# Reading a viral protein's arginine loop with a nanobody

An arginine on an exposed loop stands out at this site: the starting nanobody holds it from several sides at once, through charge, aromatic contact and its own backbone. The target is an NFACT RNA-binding domain-containing protein from Chlorovirus, and the sequence shown may be one domain of it. Structures and outcomes alike are computed, judged from modelled complexes and how favourable their interfaces look; nothing here is measured.

Target sequence: MNMKFFEHNGFSVVAGTNARENDVLTMSSRTGDLWFHASGVPGSHVIVKSAANVDTDTVKFAAGIAAKMSKAPAGAVSVDYTDVSNVEKRKFSKAGEVFLLEFQTVYCRK

Starting nanobody: QVQLQESGGGLVQAGDSLRLSCAASGRTSDIFLMGWFRQAPGKEREFVAGINVDIGRPHYADFVKGRFTISRDNVKNTVYLQMNSLKPEDTAVYYCAARVGGRGRLSVDGFDYWGQGTQVTVSS

Backbone model:
């Protein structure tokens, strides 16, 4: 595993670097962890661990990582985020492929 | 294509129970989420409950408060809504809905296929 680890404002932030790492990271996360991914393009899953009281700056930080570690073109990037409990698999989902029940979107530049 | 057929609506009294059914046909293997919305006269259609059809995980609107239970019969491609302790304010047309897309919201815009609706009327 070659996941990337960050710390911001006392929160642990973890990013997958490939589809298998994304899958392992997301499926091992728990309710209260916040999940991030660049909208509609391939990219890393980014998790803010234990994010119940997360601040806006940490949300922007994690979204920035998701934007940077995505296939999105340079410029404005939409990043989806949600409690990991809203991130689900289907029976035949490919590694890294997930489905979102609910989400919010923030905009970043990369 | 997916077709959805609701059944089980009717007139009941406050405190009664009712079970709605929604049978799916067509390309049912594409369905990620099946669920129920309702629309009372003069109000917006609102999410009630949904279920991930593969893993069986249910999701409920806050107003449900444990009174309603969603379930799925994998063999029949059918989703059920068990409604207990019914109140007059539960009076609405109940719609079955299905989502094949992998990214959405638990709102009307997040669902791709709809049934015709079944009336539930709860009298005092």
């Amino acid at each position: 595993m070659n996941m990337k680890f960050f710390e911001h404002n006392g929160f642990s932030v973890v990013a997958g670097t490939n589809a298998r790492e994304n899958d392992v990271l997301t499926m091992s996360s728990r309710t209260g962890d916040l999940w991030f991914h660049a909208s509609g393009v391939p990219g890393s899953h980014v998790i803010v661990k234990s994010a119940a009281n997360v601040d806006t700056d940490t949300v922007k930080f994690a979204a920035g990582i998701a934007a940077k570690m995505s296939k999105a073109p340079a410029g404005a990037v939409s990043v989806d985020y949600t409690d990991v409990s809203n991130v689900e698999k289907r029976k035949f989902s490919k590694a890294g492929e997930v489905f979102l029940l609910e989400f919010q979107t923030v905009y970043c530049r990369k | 294509q997916v077709q959805l057929q609701e059944s089980g609506g009717g007139l009941v009294q406050a405190g009664d129970s009712l079970r709605l059914s929604c049978a799916a046909s067509g390309r049912t293997s594409d369905i990620f989420l099946m669920g129920w919305f309702r629309q009372a006269p003069g109000k917006e259609r609102e999410f009630v409950a949904g279920i991930n059809v593969d893993i069986g995980r249910p999701h409920y609107a806050d107003f449900v408060k444990g009174r309603f239970t969603i379930s799925r019969d994998n063999v029949k491609n059918t989703v059920y809504l068990q409604m207990n302790s019914l109140k007059p304010e539960d009076t609405a047309v109940y719609y079955c809905a299905a989502r094949v897309g992998g990214r959405g919201r638990l709102s009307v815009d997040g669902f791709d296929y709809w049934g015709q609706g079944t009336q539930v009327t709860v009298s005092s």

That arginine is the target's R90. Numbering runs sequentially along each chain shown, so the nanobody's numbers are not those of a standard antibody scheme. In the starting model, three nanobody loops (CDR1, CDR2 and CDR3) share the work. CDR1 lays F32 against R90, F99 and L101 of the target. CDR2 pairs D54 with R90, and R57 with E88. CDR3 runs along L100 and pairs R103 with D80. Each round below tests one or two substitutions on the current lead, meaning the best design so far.

## I to P at position 31

What happens when a CDR1 residue that touches the target only through its backbone becomes proline? I31 of the nanobody makes a backbone hydrogen bond to R90, and its side chain has no listed contact.

Prediction: binding is essentially unchanged, and the lead stays as it was. P31 keeps the backbone bond to R90, although neighbouring S29 loses its own. The likely reason for so little effect is that the side chain being replaced was not in use.

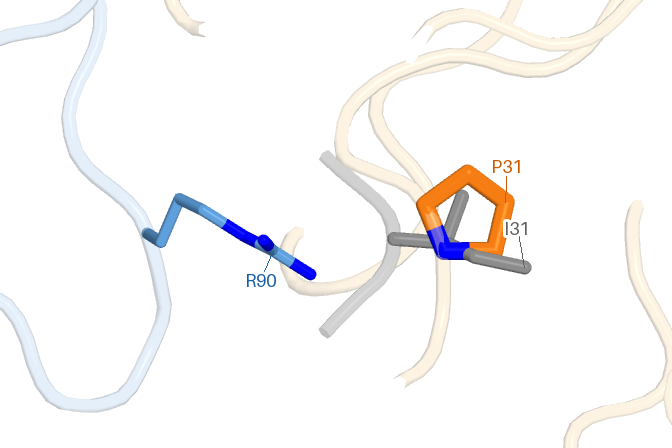
Close-up of I to P at position 31, with the old side chain in gray, the new one in orange and the target's R90 in blue. Only one of the repeated predictions is pictured each time, with dashes for its possible hydrogen bonds; the text follows the consensus of the predictions, so the two can differ.

## F to W at position 32

Can a larger aromatic ring do more in the middle of CDR1? F32 packs on the target's R90, F99 and L101, a patch that is greasy but has a positive charge at its edge.

Prediction: the modelled interface improves by a large margin, and W32 is carried forward. The new side chain keeps all the old neighbours and adds L100. A plausible reading is that tryptophan's broader aromatic surface covers more of this patch.

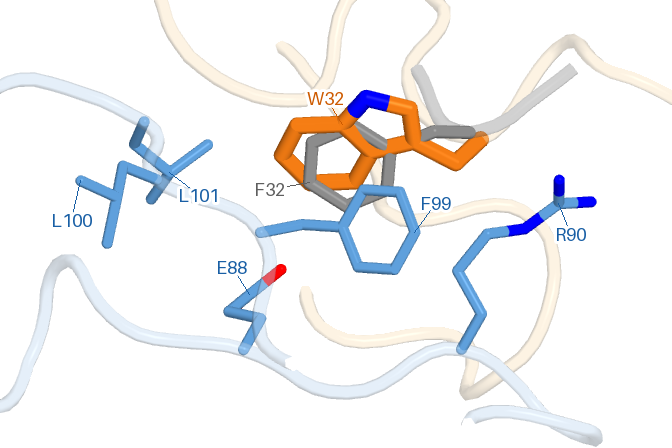
Close-up of F to W at position 32, with the target's E88, R90, F99, L100 and L101.

## L to R at position 106

Does a long, charged side chain suit the far end of CDR3? L106 of the nanobody packs on the target's E102, an acidic residue that offers leucine no charge partner.

Prediction: no real change in binding, so L106 stays. R106 gains a side-chain hydrogen bond to N86 and a backbone one to E102, while R103 of the nanobody loses its packing on L100. The gains and losses seem roughly to cancel, though the contacts alone cannot prove it.

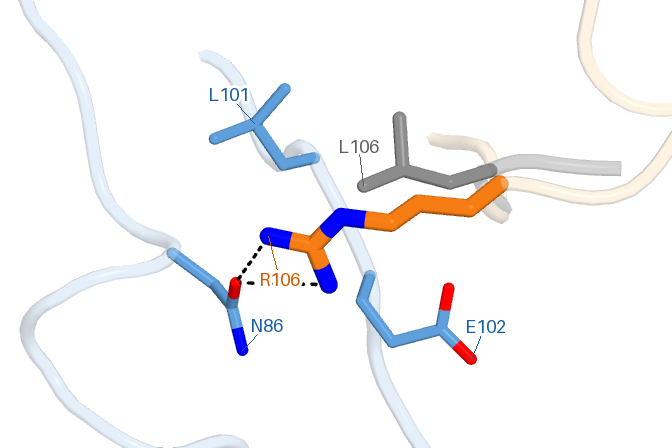
Close-up of L to R at position 106, with the target's N86, L101 and E102.

## D to N at position 54

How much does the negative charge in CDR2 matter? D54 forms a salt bridge with R90, packs on R90 and K91, and hydrogen-bonds to the backbone of K91. Asparagine is nearly the same size but neutral.

Prediction: binding is strongly reduced, and D54 is kept. The model no longer settles on an arrangement reliable enough to read contacts from. Since size hardly changes, the probable cause is the lost charge, which had faced two positively charged target residues.

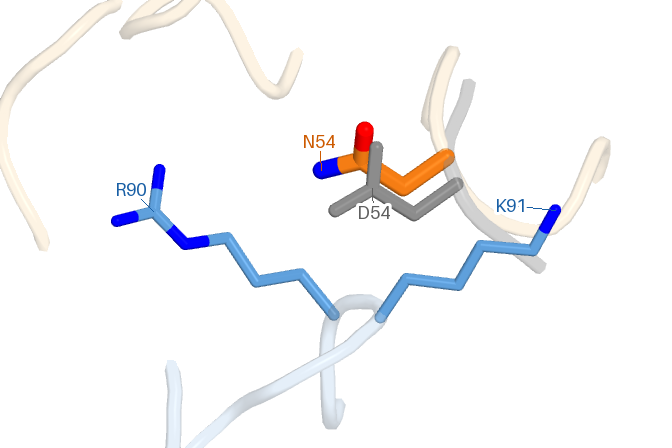
Close-up of D to N at position 54, with the target's R90 and K91.

## R to H at position 57, with R to K at position 103

What if two arginines are exchanged together? In CDR2, R57 forms a salt bridge with the target's E88. In CDR3, R103 forms one with D80 and packs on L100 and F103.

Prediction: this pair is expected to strengthen binding, and both substitutions join the current lead. H57 now hydrogen-bonds to E88 and packs on it. K103 keeps the salt bridge and the packing, and adds a hydrogen bond to S39. W32 also reaches E88. Lysine preserves the positive charge that D80 favors, but the round cannot say which substitution brings the gain.

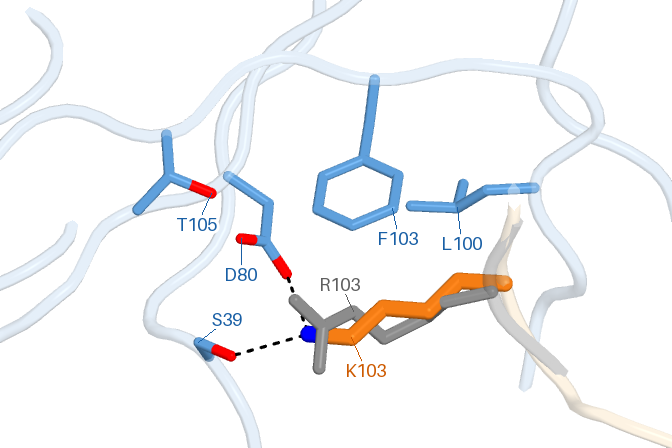
Close-up of R to K at position 103, with the target's S39, D80, L100, F103 and T105.

## S to T at position 29

Does one extra methyl group matter at the start of the CDR1 contact? S29 of the nanobody touches R90 through a backbone hydrogen bond only.

Prediction: the two designs come out about level, and S29 remains. T29 makes the same backbone bond to R90. The small change in side chain probably goes unnoticed because the backbone does the work here.

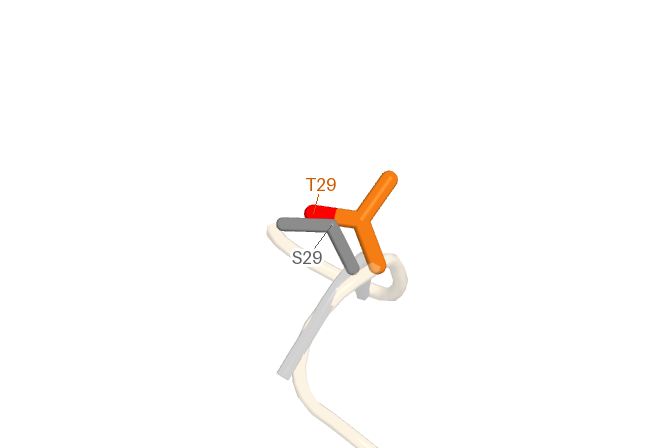
Close-up of S to T at position 29, where no target residue is close enough to be drawn.

## H to F at position 59, with K to Q at position 103

Can CDR2 and CDR3 both give up polar or charged character? H59 packs on the target's L101. K103 hydrogen-bonds to S39, pairs with D80, and packs on L100 and F103. Glutamine stays polar but carries no charge.

Prediction: the modelled interface deteriorates badly, and neither substitution is kept. No dependable set of contacts emerges for either new residue. Q103 cannot form a salt bridge with D80, which may contribute, but the share owed to F59 is unresolved.

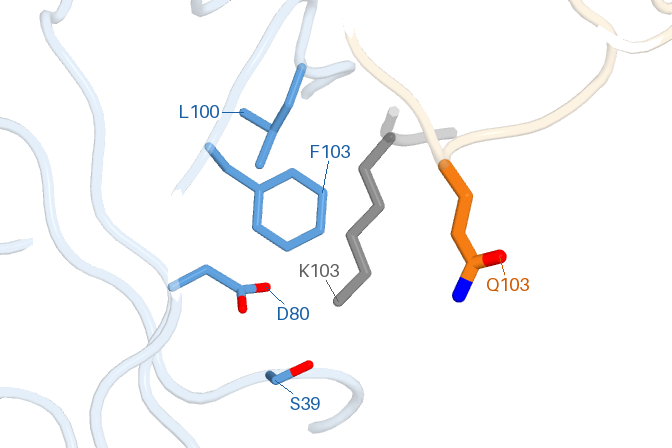
Close-up of K to Q at position 103, laid onto the earlier design's pose, with the target's S39, D80, L100 and F103.

## N to R at position 52, with K to F at position 103

What if CDR2 gains a charge while CDR3 loses one? N52 hydrogen-bonds to the side chain of E88 and to the backbone of K89. K103 holds the same S39, D80, L100 and F103 contacts as before.

Prediction: a steep loss of binding, leaving the lead untouched. The binding arrangement is too uncertain to describe new contacts. Phenylalanine could suit the greasy neighbours but has no charge to offer D80, a likely part of the problem; the effect of R52 cannot be separated from it.

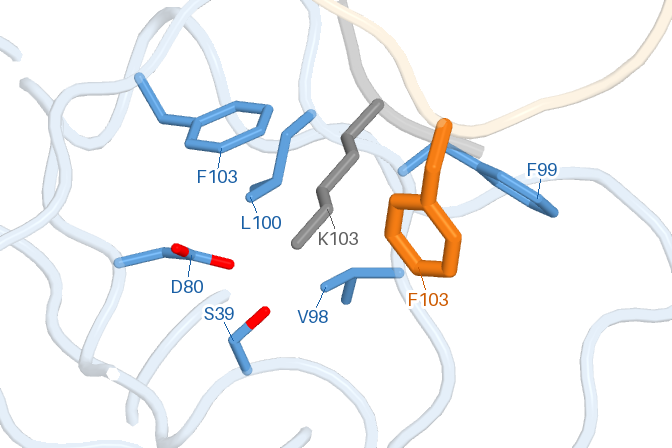
Close-up of K to F at position 103, with the target's S39, D80, V98, F99, L100 and F103.

## W to F at position 32

Does the lead still depend on tryptophan now that its surroundings have changed? W32 packs on E88, R90, F99, L100 and L101 of the target.

Prediction: binding is plainly reduced, though not drastically, and W32 stays. F32 still packs on R90, F99 and L101 but no longer on E88 or L100. The smaller ring probably covers too little of the patch.

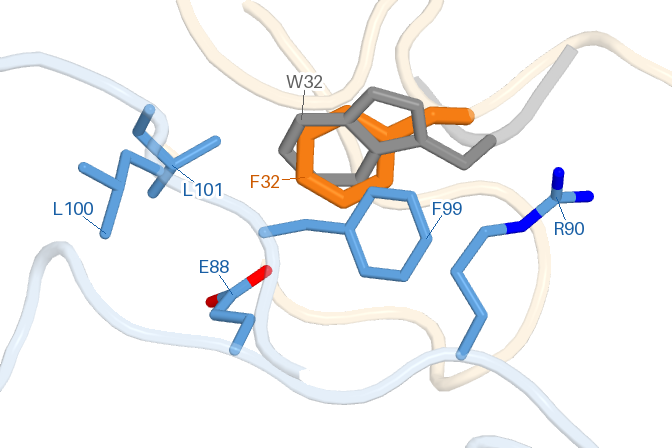
Close-up of W to F at position 32, with the target's E88, R90, F99, L100 and L101.

## G to L at position 104

Is there room for a side chain in the middle of CDR3? G104 bonds backbone to backbone with the target's L100, and glycine has no side chain to place.

Prediction: this substitution is expected to weaken binding severely, so G104 is retained. The contact with L100 can no longer be modelled with confidence. Leucine's added bulk is the likeliest culprit where the two backbones run close together.

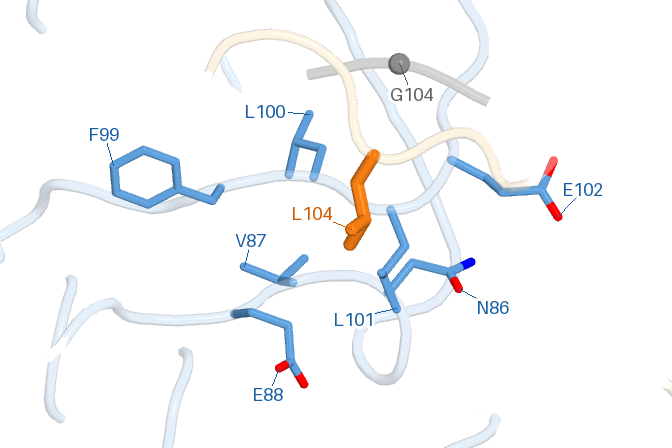
Close-up of G to L at position 104, laid onto the earlier design's pose, with the target's N86, V87, E88, F99, L100, L101 and E102.

## H to R at position 59

What does a longer, positively charged side chain find from this place in CDR2? H59 packs on the target's L101.

Prediction: predicted binding is improved, and R59 enters the current lead. It hydrogen-bonds to N86 and to the backbone of S85, giving up the packing on L101, which L106 of the nanobody now takes over. Arginine's length and capacity for hydrogen bonding plausibly explain the new reach.

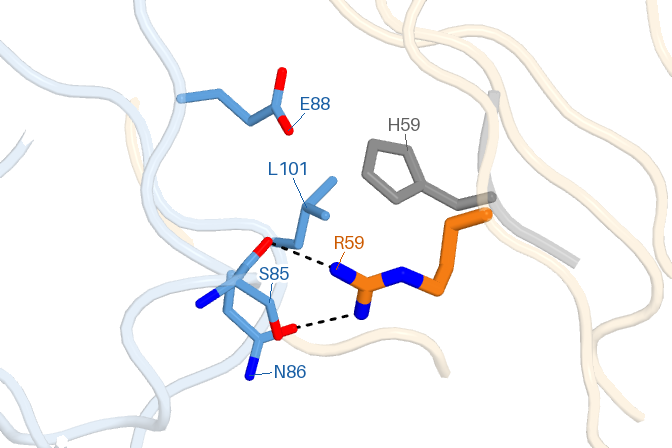
Close-up of H to R at position 59, with the target's S85, N86, E88 and L101.

## G to F at position 102, with K to T at position 103

Can new aromatic packing stand in for a charge next door? G102 of CDR3 bonds backbone to backbone with L100. K103 pairs with D80, hydrogen-bonds to S39, and packs on L100 and F103.

Prediction: the interface is much weaker in the model, and both substitutions are dropped. F102 keeps its backbone bond and packs on E97 and F99, while T103 still packs on L100 and F103 but loses S39 and D80. R105 gains a hydrogen bond to the backbone of F103. The missing charge on threonine is a reasonable suspect, yet the bulk of F102 may also do harm.

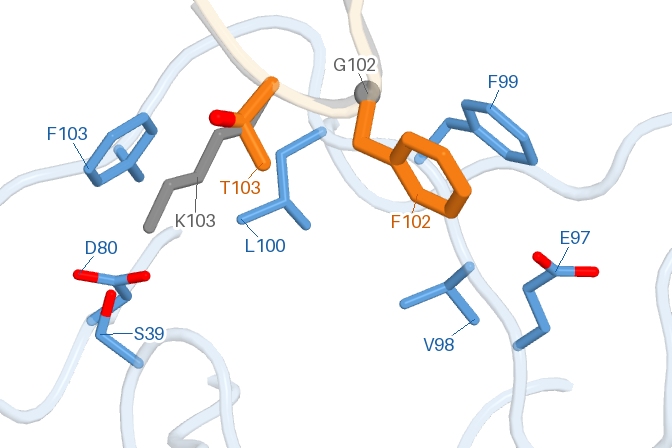
Close-up of G to F at position 102 and K to T at position 103, with the target's S39, D80, E97, V98, F99, L100 and F103.

## S to T at position 29, on the newer lead

Does the same CDR1 substitution behave differently now that R59 is in place? S29 still contacts R90 through its backbone alone.

Prediction: binding is again practically unchanged, and S29 stays. T29 keeps the backbone bond. Elsewhere, R105 gains a hydrogen bond to the backbone of F103, while L106 loses its packing on L101. As before, the side chain appears to matter little.

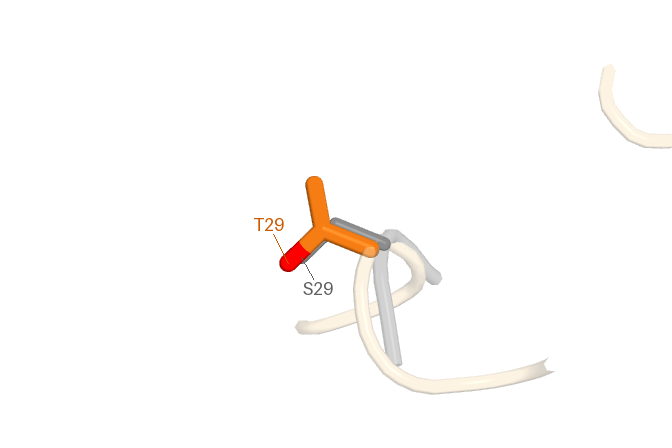
Close-up of S to T at position 29 on the newer lead, where no target residue is close enough to be drawn.

## W to I at position 32, with N to E at position 52

Could a greasy but non-aromatic residue serve in CDR1, alongside an acid in CDR2? W32 packs on E88, R90, F99, L100 and L101. N52 hydrogen-bonds to E88 and to the backbone of K89.

Prediction: binding falls sharply, and the lead keeps both original residues. Neither newcomer has contacts that can be trusted. Isoleucine lacks an aromatic ring, and E52 would bring a negative charge towards the equally negative E88; either could be responsible.

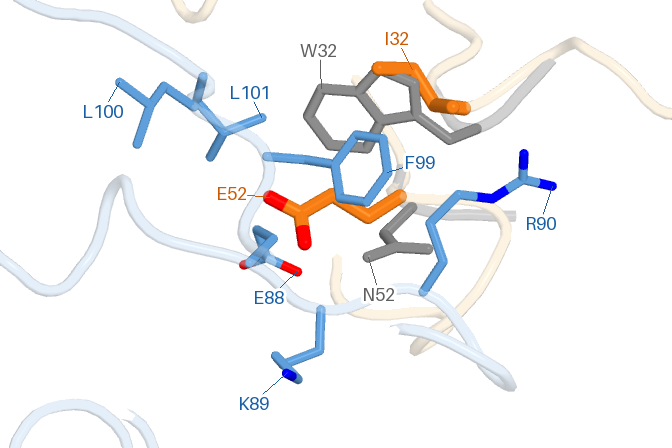
Close-up of W to I at position 32 and N to E at position 52, laid onto the earlier design's pose, with the target's E88, K89, R90, F99, L100 and L101.

## D to S at position 54, with R to L at position 99

What remains if CDR2 loses its acid and CDR3 loses an arginine? D54 pairs with R90, and also contacts K91. R99 uses its side chain to hydrogen-bond to the backbone of L100 and L101.

Prediction: a large drop in binding, so D54 and R99 stay. The model offers no trustworthy placement for the altered residues. Serine cannot supply the charge, and leucine's side chain cannot make hydrogen bonds; the round does not divide the blame.

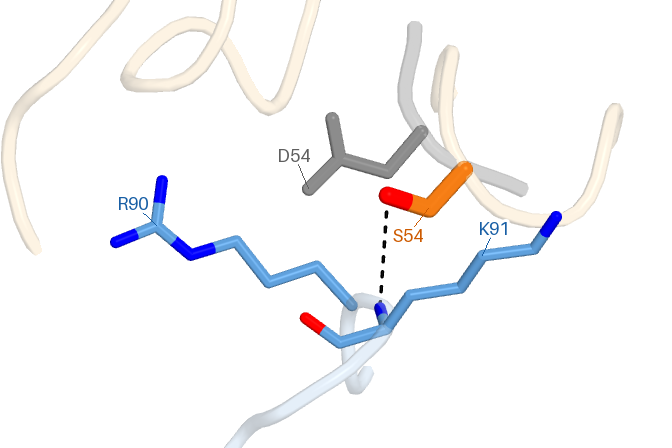
Close-up of D to S at position 54, with the target's R90 and K91.

## W to Y at position 32

Is any aromatic ring with some polarity good enough here? W32 spans E88, R90, F99, L100 and L101 of the target, and tyrosine is a smaller aromatic with a hydroxyl group.

Prediction: binding is greatly reduced, and W32 is kept. No reliable contacts can be assigned to Y32. Its smaller ring may cover less of the patch, but the contacts do not explain why it fares worse than phenylalanine did.

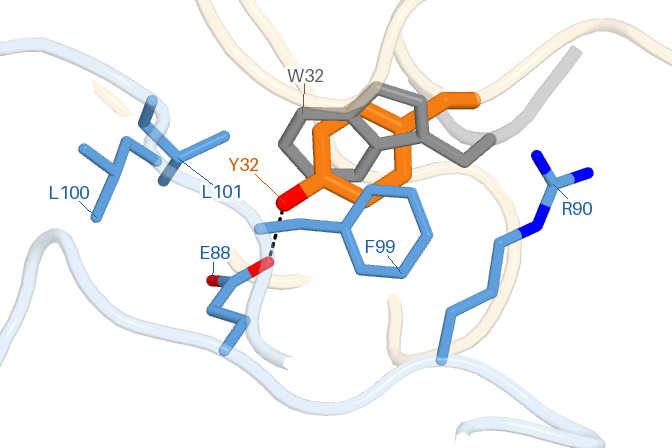
Close-up of W to Y at position 32, with the target's E88, R90, F99, L100 and L101.

## Which design leads at the end?

The overall best is the starting nanobody with W at position 32, H at position 57, R at position 59 and K at position 103. Its predicted binding is far better than the start's, and its interface is modelled with confidence.

Final nanobody: QVQLQESGGGLVQAGDSLRLSCAASGRTSDIWLMGWFRQAPGKEREFVAGINVDIGHPRYADFVKGRFTISRDNVKNTVYLQMNSLKPEDTAVYYCAARVGGKGRLSVDGFDYWGQGTQVTVSS

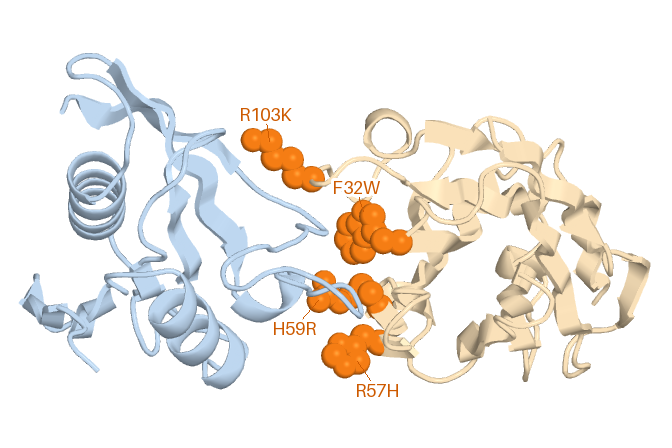
The whole final complex, with the target in pale blue, the binder in pale orange, and the side chains that differ from the start as orange spheres.

## What does this target want from a binder?

The predictions favor a broad aromatic at position 32, lying over R90, F99, L100 and L101. Tryptophan does best; phenylalanine is weaker, tyrosine much weaker, and isoleucine fails in a paired round.

They also favor matching the target's charges. Position 54 needs an acid facing R90 and K91: the neutral asparagine fails alone, and serine fails alongside another substitution. Position 103 wants a positive charge for D80. Arginine and lysine both serve, while glutamine, phenylalanine and threonine all appear in failing designs, each with a second substitution that may share the blame. Near E88, position 57 accepts arginine or histidine.

Position 59 gains from an arginine that can reach S85 and N86. N52 and R99 make useful-looking hydrogen bonds, and replacing them is risky, though only paired rounds test them.

In CDR3, G104 is best left without a side chain, and G102 probably is too, though that evidence is shared with position 103. Positions 29, 31 and 106 tolerate the substitutions tried, so they offer freedom rather than gain. What to avoid, then, is neutralizing the charges that face R90 and D80, shrinking the ring at position 32, and adding bulk where CDR3 runs along L100.